# Side-chain requirements for a minibinder against a DUF1259 protein

The chosen site on this DUF1259 domain-containing protein from Bacillales posed a mixed chemical problem. A binder had to satisfy the backbone hydrogen-bonding groups of an exposed strand, cover hydrophobic side chains beside it, and accommodate charges of both signs around the rim. All structures and effects described here came from calculation and interface scoring, with no experimental measurement.

Target sequence: MKLSPEMMELAFMANFEKVGNQTIVMGEFALLEDEVNPVISELRKGKIEVSTLHNHMLGENPRIHYVHFQGTGKLDQLAQTVETAIKTTK

Starting minibinder, 88 residues: LSLDRRRRRLHIQLPPRDPSTSNRDAGEAVGLIGQAVARLWDGASARELARVVRSARRRRARIARRTPRDPRFVRFLAAARELLARQL

The two are predicted to dock like this:
Amino acid sequence: MKLSPEMMELAFMANFEKVGNQTIVMGEFALLEDEVNPVISELRKGKIEVSTLHNHMLGENPRIHYVHFQGTGKLDQLAQTVETAIKTTK
Amino acid sequence: LSLDRRRRRLHIQLPPRDPSTSNRDAGEAVGLIGQAVARLWDGASARELARVVRSARRRRARIARRTPRDPRFVRFLAAARELLARQL
């Protein structure tokens, strides 16, 4: 089944919370298959961990994957890492 | 996009994208918002935050003129600017 762009739900979400002098980020990125590894590479370069990678739905076309990520650090550095990861997608 | 000042929480939700369009503007928006909120959490004045936002918008506007812009991210950036201005 071929999905329209709006049905693909290729969205991005992140929550940042300041705890003491650190910021916690938790989020998810819905990605096409060929976007997964570049996104993970940029997240890890900025020391953001990938907690889960999973399929969106069985049998869908195109294949959509969710990358869940988490990290702790300075908000501006975390946001910079996330910006770079987002920029690897088209 | 929402900012809870009392709990110091920032929620960023980008609208779904068309895979045929560039995510560059969306990425820059996330970076800009993060930089502005980091300054806010460090006690920056509304004037300082407005200056940072203006500078980043000018740089990004020049880039956007060279590439097609996704209307979803134009609305997202406007909402982010409004949210930051109202919270400050």

In the starting model, binder residues 8–14 ran along the target strand from Lys18 to Phe12. A loop then led into the binder's first helix, which lay against the target helix spanning Leu75 to Lys87. Each mutant was built on, and compared with, the best design so far, termed the current lead.

## 1. Positions 10 and 22

Leu10→Tyr with Ser22→Gln gave much weaker predicted binding. The binder's Leu10 had paired its backbone with target Phe16 and packed against it, whereas Ser22, in the loop, only grazed target Lys90. No reliable pose emerged. The larger, more polar tyrosine may have fitted poorly, although the two replacements could not be separated.

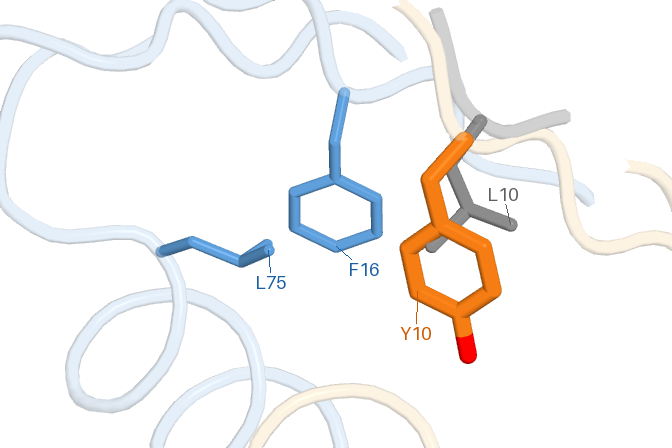
Leu10→Tyr beside target Phe16 and Leu75, with the old side chain gray, the new one orange and target residues blue. Here and below, any dashes link polar atoms that lie close in one sampled model; the text goes by what most predictions agree on, which may be fewer bonds.

## 2. Position 24

Arg24→Gly left predicted binding essentially unchanged. Both residues made only marginal contact with target Lys87, suggesting that arginine contributed little opposite another positive charge. Binder Pro19 and Glu28 lost packing against target Leu10 and Lys87, respectively, and the replacement was not retained.

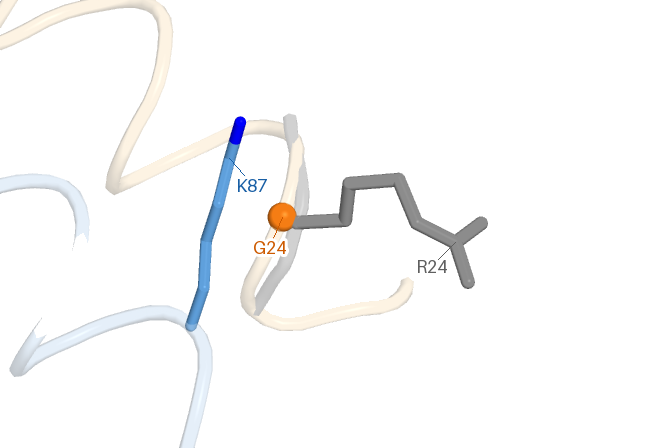
Arg24→Gly near target Lys87.

## 3. Positions 16 and 17

The mutant carrying Pro16→Met and Arg17→Lys came out far behind in the prediction and could not be placed with confidence. In the binder loop, Pro16 had rested on target Glu9, while Arg17 engaged target Leu10, the Lys90 backbone and, through a salt bridge, Glu35. Lysine preserves the charge but lacks arginine's branched hydrogen-bonding group, and removing proline may also have loosened the loop.

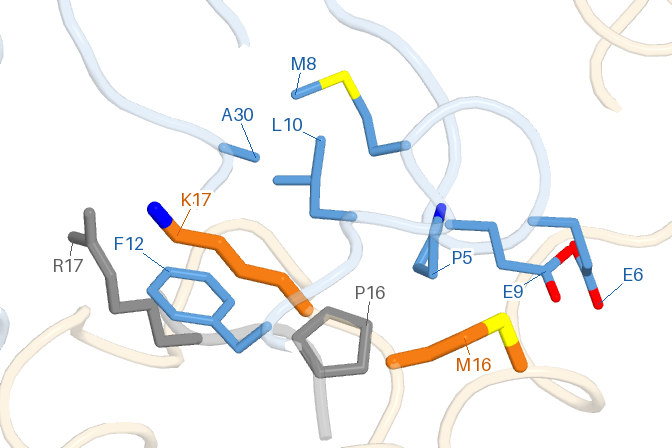
Pro16→Met and Arg17→Lys, with target Glu9, Leu10, Phe12 and Ala30 among the residues drawn.

## 4. Positions 12 and 28

Ile12→Lys together with Glu28→Ser was expected to reduce affinity sharply, and the binding mode became uncertain. Binder Ile12 had paired with the backbone of target Ala14, and Glu28 had formed a salt bridge with target Lys87. Either a new charge near the target's phenylalanines or removal of that bridge could have been responsible.

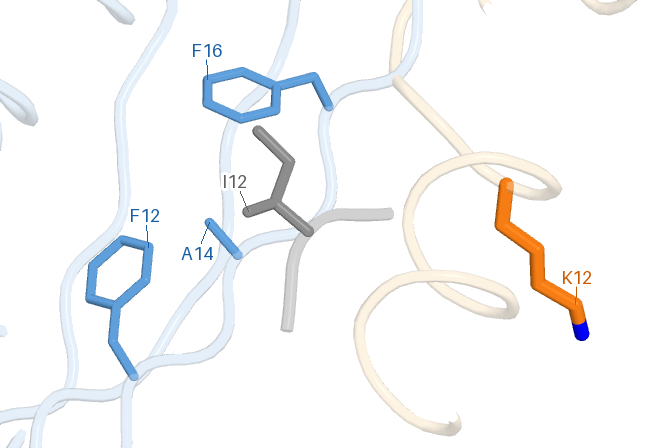
Ile12→Lys, superimposed on the earlier design's pose, near target Phe12, Ala14 and Phe16.

## 5. Positions 9 and 37

With Arg9→Asn and Val37→Gly, the binder was predicted to bind far worse. Arg9 had formed a salt bridge from the binder strand to target Glu17, and Val37 had packed from the helix onto target Leu75. The absence of a dependable pose may have reflected simultaneous weakening of both elements.

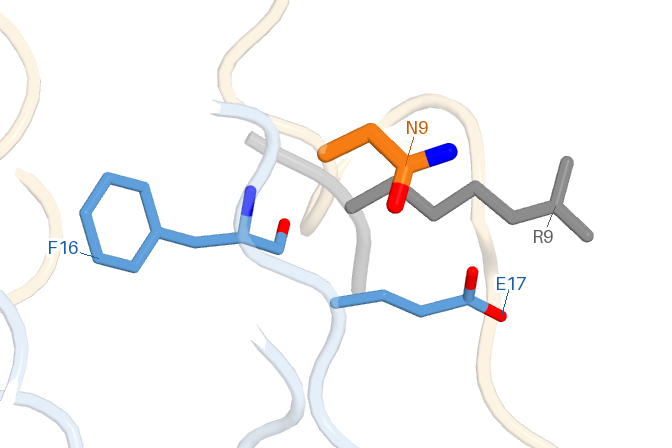
Arg9→Asn beside target Phe16 and Glu17.

## 6. Positions 24 and 30

Arg24→Glu combined with Val30→Phe gave stronger predicted binding. Within the binder helix, Val30 had reached only target Ile86, but phenylalanine extended to Ala14, Phe16 and Val82 as well, apparently filling hydrophobic space between the target's strand and helix. Glu24 packed against target Lys87 with a complementary charge, and binder Gln35 gained a hydrogen bond to the target Asp76 backbone. Neither replacement could be credited alone, and both entered the current lead.

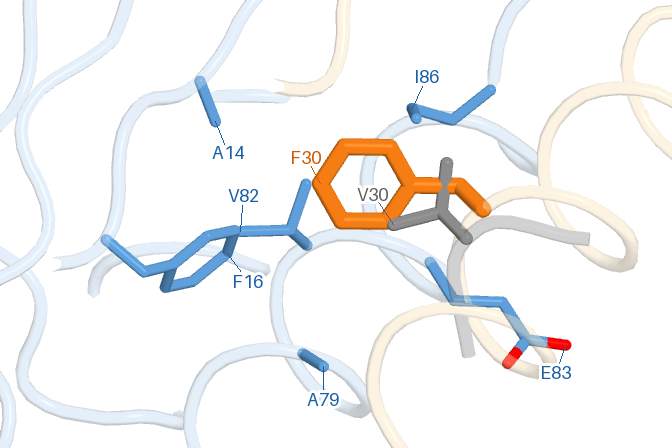
Val30→Phe among target Ala14, Phe16, Ala79, Val82, Glu83 and Ile86.

## 7. Positions 22 and 38

Ser22→Trp with Ala38→Arg was markedly inferior by the score and yielded no trustworthy pose. Binder Ser22 had lacked persistent target contact, whereas Ala38 sat against target Leu75 and Asp76. Arginine may have been too large for this junction of helices despite the nearby acid, although tryptophan could also have disturbed the loop.

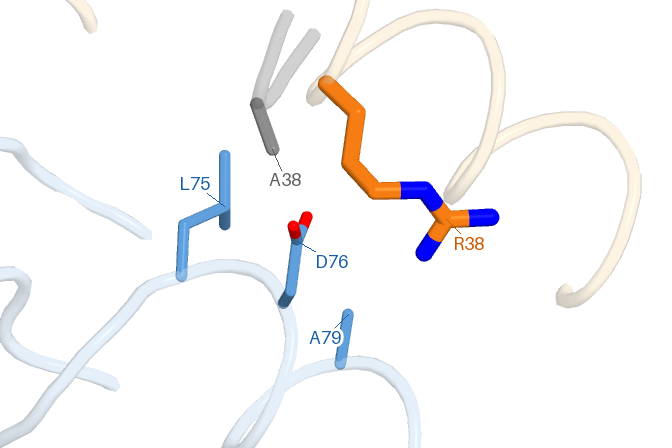
Ala38→Arg facing target Leu75, Asp76 and Ala79.

## 8. Positions 11 and 26

His11→Asn and Ala26→Val together came out ahead in the prediction and were carried forward. On the binder strand, asparagine preserved histidine's hydrogen bond to target Asn15 but gave up packing on Met13. In the helix, valine reached target Ile86, where alanine had made no lasting contact, and binder Phe30 gained target Ala79 and Glu83. Closer packing between the helices was a plausible, though unisolated, cause.

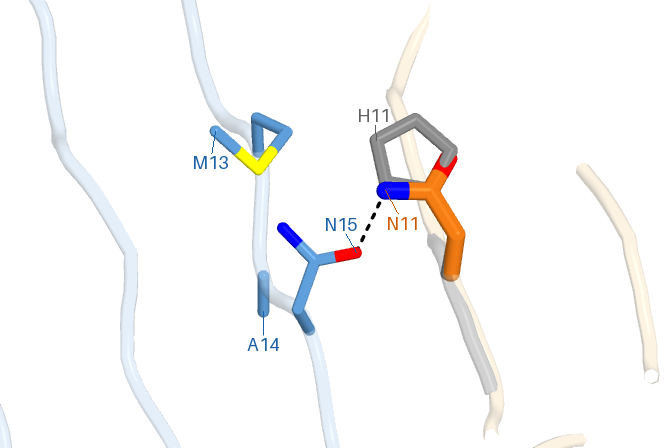
His11→Asn opposite target Met13, Ala14 and Asn15.

## 9. Position 42

Asp42→Gly alone was expected to reduce affinity severely. The salt bridge from the binder helix to target Lys18 disappeared, neighboring Trp41 lost its backbone hydrogen bond to that lysine, and the pose shifted. The aspartate therefore appeared to anchor this end of the interface, although glycine's flexibility may have added to the penalty.

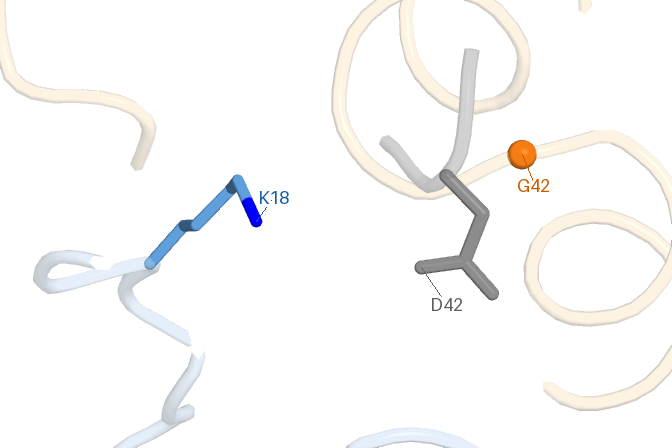
Asp42→Gly near target Lys18.

## 10. Positions 8 and 10

Predicted binding was far weaker with Arg8→His and Leu10→Ala, and no convincing complex was obtained. These binder residues had paired with the backbones of target Lys18 and Phe16, respectively, and packed against them. Shorter side chains can form the same backbone bonds, so lost packing seemed a likelier explanation.

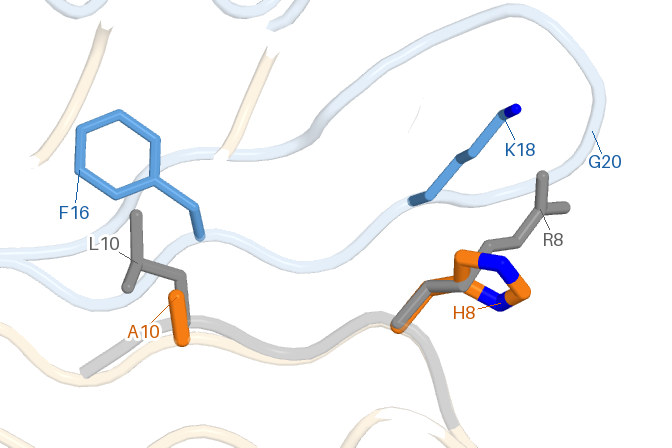
Arg8→His and Leu10→Ala near target Phe16, Lys18 and Gly20.

## 11. Positions 10 and 35

Leu10→Gln paired with Gln35→Ala fell well behind in the prediction, leaving the pose unresolved. Glutamine put a polar amide where leucine had covered target Phe16, while alanine removed the helix side chain that had packed on target Asp76 and bonded to its backbone. Either could have been costly.

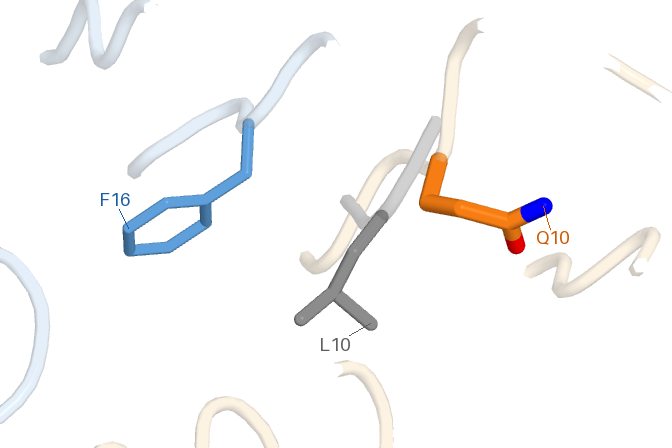
Leu10→Gln beside target Phe16.

## 12. Positions 9 and 24

The Arg9→Met, Glu24→Val mutant was predicted to bind much worse. Methionine still packed on target Glu17 but could not form the salt bridge, and valine scarcely reached target Lys87. Binder Glu28 gained a bridge to Lys87, evidently without compensating. Nonpolar side chains seemed poorly matched to at least one of these charged partners.

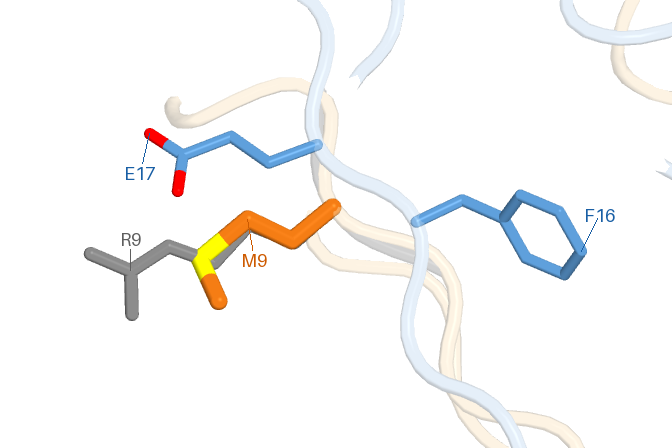
Arg9→Met beside target Phe16 and Glu17.

## 13. Position 34

Gly34→Ala was expected to enhance affinity and was incorporated into the current lead. The contacts did not explain this: both residues merely brushed target Leu75 and Ala79, and binder Phe30 lost packing on target Ala14. Alanine's greater helix propensity may have stabilized the binding helix.

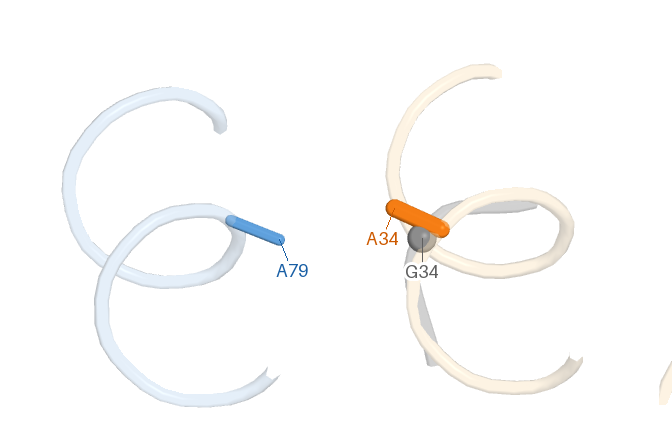
Gly34→Ala near target Ala79.

## 14. Positions 14 and 17

Leu14→His with Arg17→Met was greatly inferior by the score. Histidine bonded to the backbones of target Ala11 and Phe12 but lacked leucine's packing on Phe12. Methionine sustained none of arginine's contacts with target Leu10, Ala30 and Glu35, and binder Phe30 lost target Phe16 and Ala79.

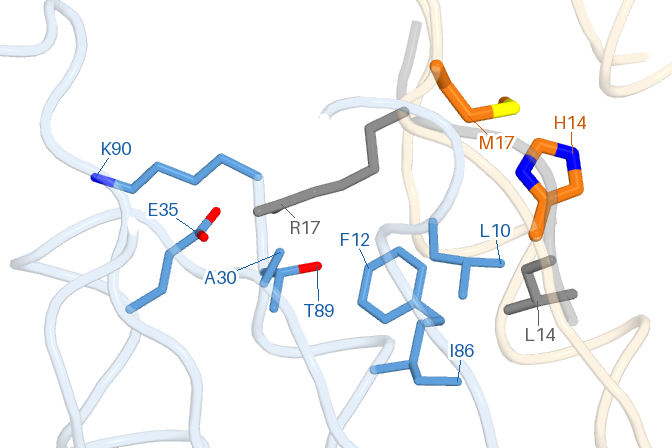
Leu14→His and Arg17→Met, with target Leu10, Phe12, Ala30 and Glu35 among the residues drawn.

## 15. Position 14

Leu14→His by itself gave weaker predicted binding, though less drastically. The position again lost its packing on target Phe12, and new contacts to that ring from binder Arg17, Asn23 and Val26 did not offset the change. Comparison with the preceding mutant implied a substantial additional cost for Arg17→Met.

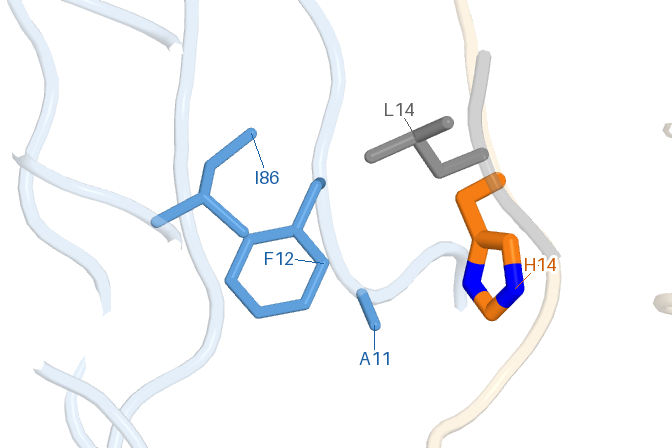
Leu14→His near target Ala11, Phe12 and Ile86.

## 16. Positions 14 and 23

Leu14→Ile with Asn23→Met came out roughly level in the prediction and was not adopted. Unlike histidine, isoleucine maintained packing on target Phe12, consistent with a preference for aliphatic side chains here. Methionine exchanged asparagine's hydrogen bond to the target Thr89 backbone for packing on Thr89 and Lys90.

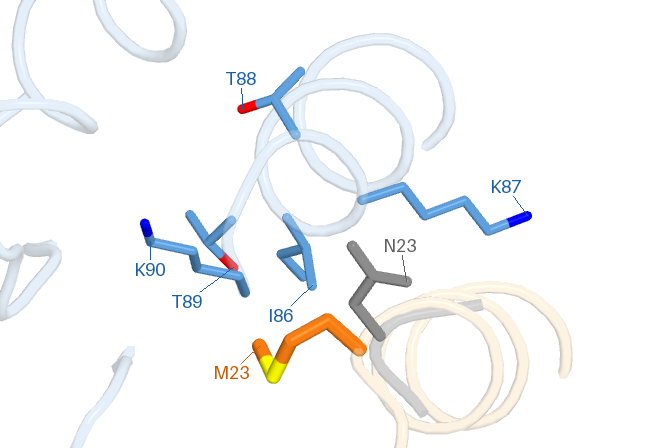
Asn23→Met beside target residues Ile86 to Lys90.

## 17. Positions 10 and 37

Leu10→Phe and Val37→Ala were together predicted to bind far worse. Phenylalanine retained backbone pairing and packing with target Phe16, but alanine largely lost valine's contact with target Leu75. Binder Glu28 and Arg59 gained salt bridges to target Lys87 and Glu83, respectively, while Glu28 also approached the like charge of Glu83. Reduced coverage of Leu75 or crowding by the new ring could have accounted for the decline.

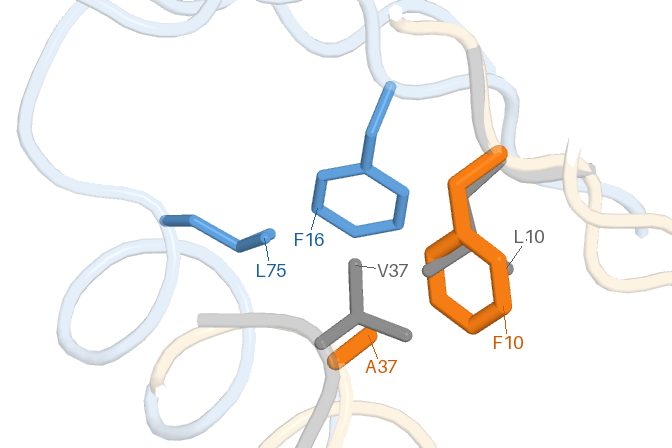
Leu10→Phe and Val37→Ala around target Phe16 and Leu75.

## 18. Positions 7 and 9

Arg7→Lys with Arg9→His made no appreciable difference to predicted affinity, and the current lead stood. Binder position 7 remained peripheral. His9 replaced the salt bridge with hydrogen bonds to target Asn15 and Glu17, suggesting that a polar side chain with sufficient reach could substitute for arginine.

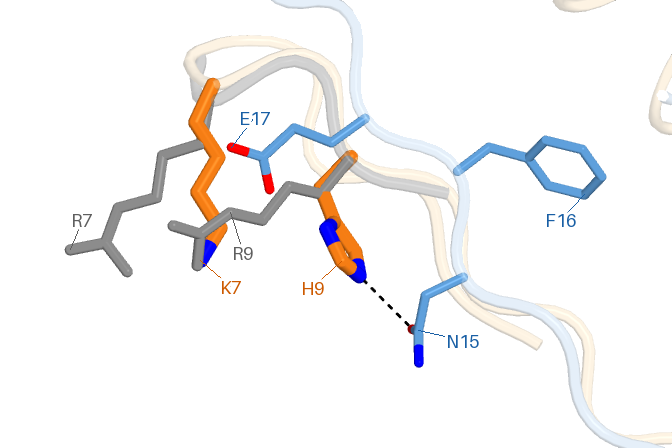
Arg7→Lys and Arg9→His near target Asn15, Phe16 and Glu17.

## The resulting design and the preferences of the site

The best design combined His11→Asn, Arg24→Glu, Ala26→Val, Val30→Phe and Gly34→Ala. Its interface was modelled with confidence, and its predicted binding was far stronger than that of the starting minibinder.

Final sequence: LSLDRRRRRLNIQLPPRDPSTSNEDVGEAFGLIAQAVARLWDGASARELARVVRSARRRRARIARRTPRDPRFVRFLAAARELLARQL

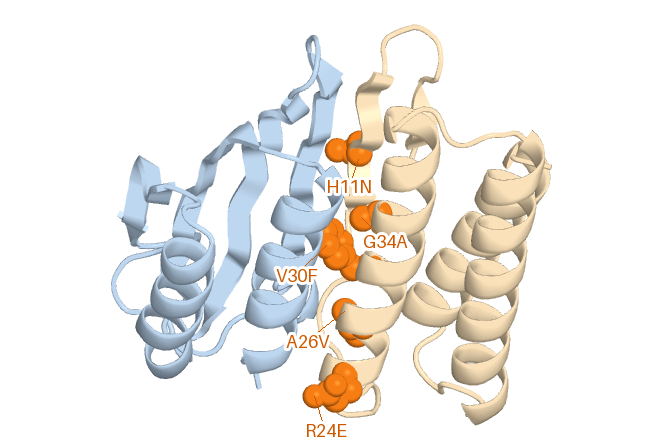
The final complex, with the target pale blue, the binder pale orange and side chains differing from the start shown as orange spheres.

The predictions favored a binder strand paired with target Phe12 through Lys18, carrying leucine at position 10 and an aliphatic residue at 14 to cover the target's phenylalanines. Every mutant altering Leu10 fared badly, although each carried a second replacement. On the binder helix, the preferred arrangement placed Phe30 between the target's strand and helix, Val37 and Trp41 on target Leu75, and alanine at 34 and 38. Valine at 26 accompanied an improvement but lacked a clear contact in the final model.

At the rim, the models favored binder Arg17 against target Glu35, Asp42 against Lys18, Glu24 against Lys87, and arginine or possibly histidine at position 9 against Glu17. The clearest changes to avoid were glycine at 42, histidine at 14 and methionine at 17. Paired replacements argued more tentatively against charge at 12, bulk at 38 and any shortening of Val37.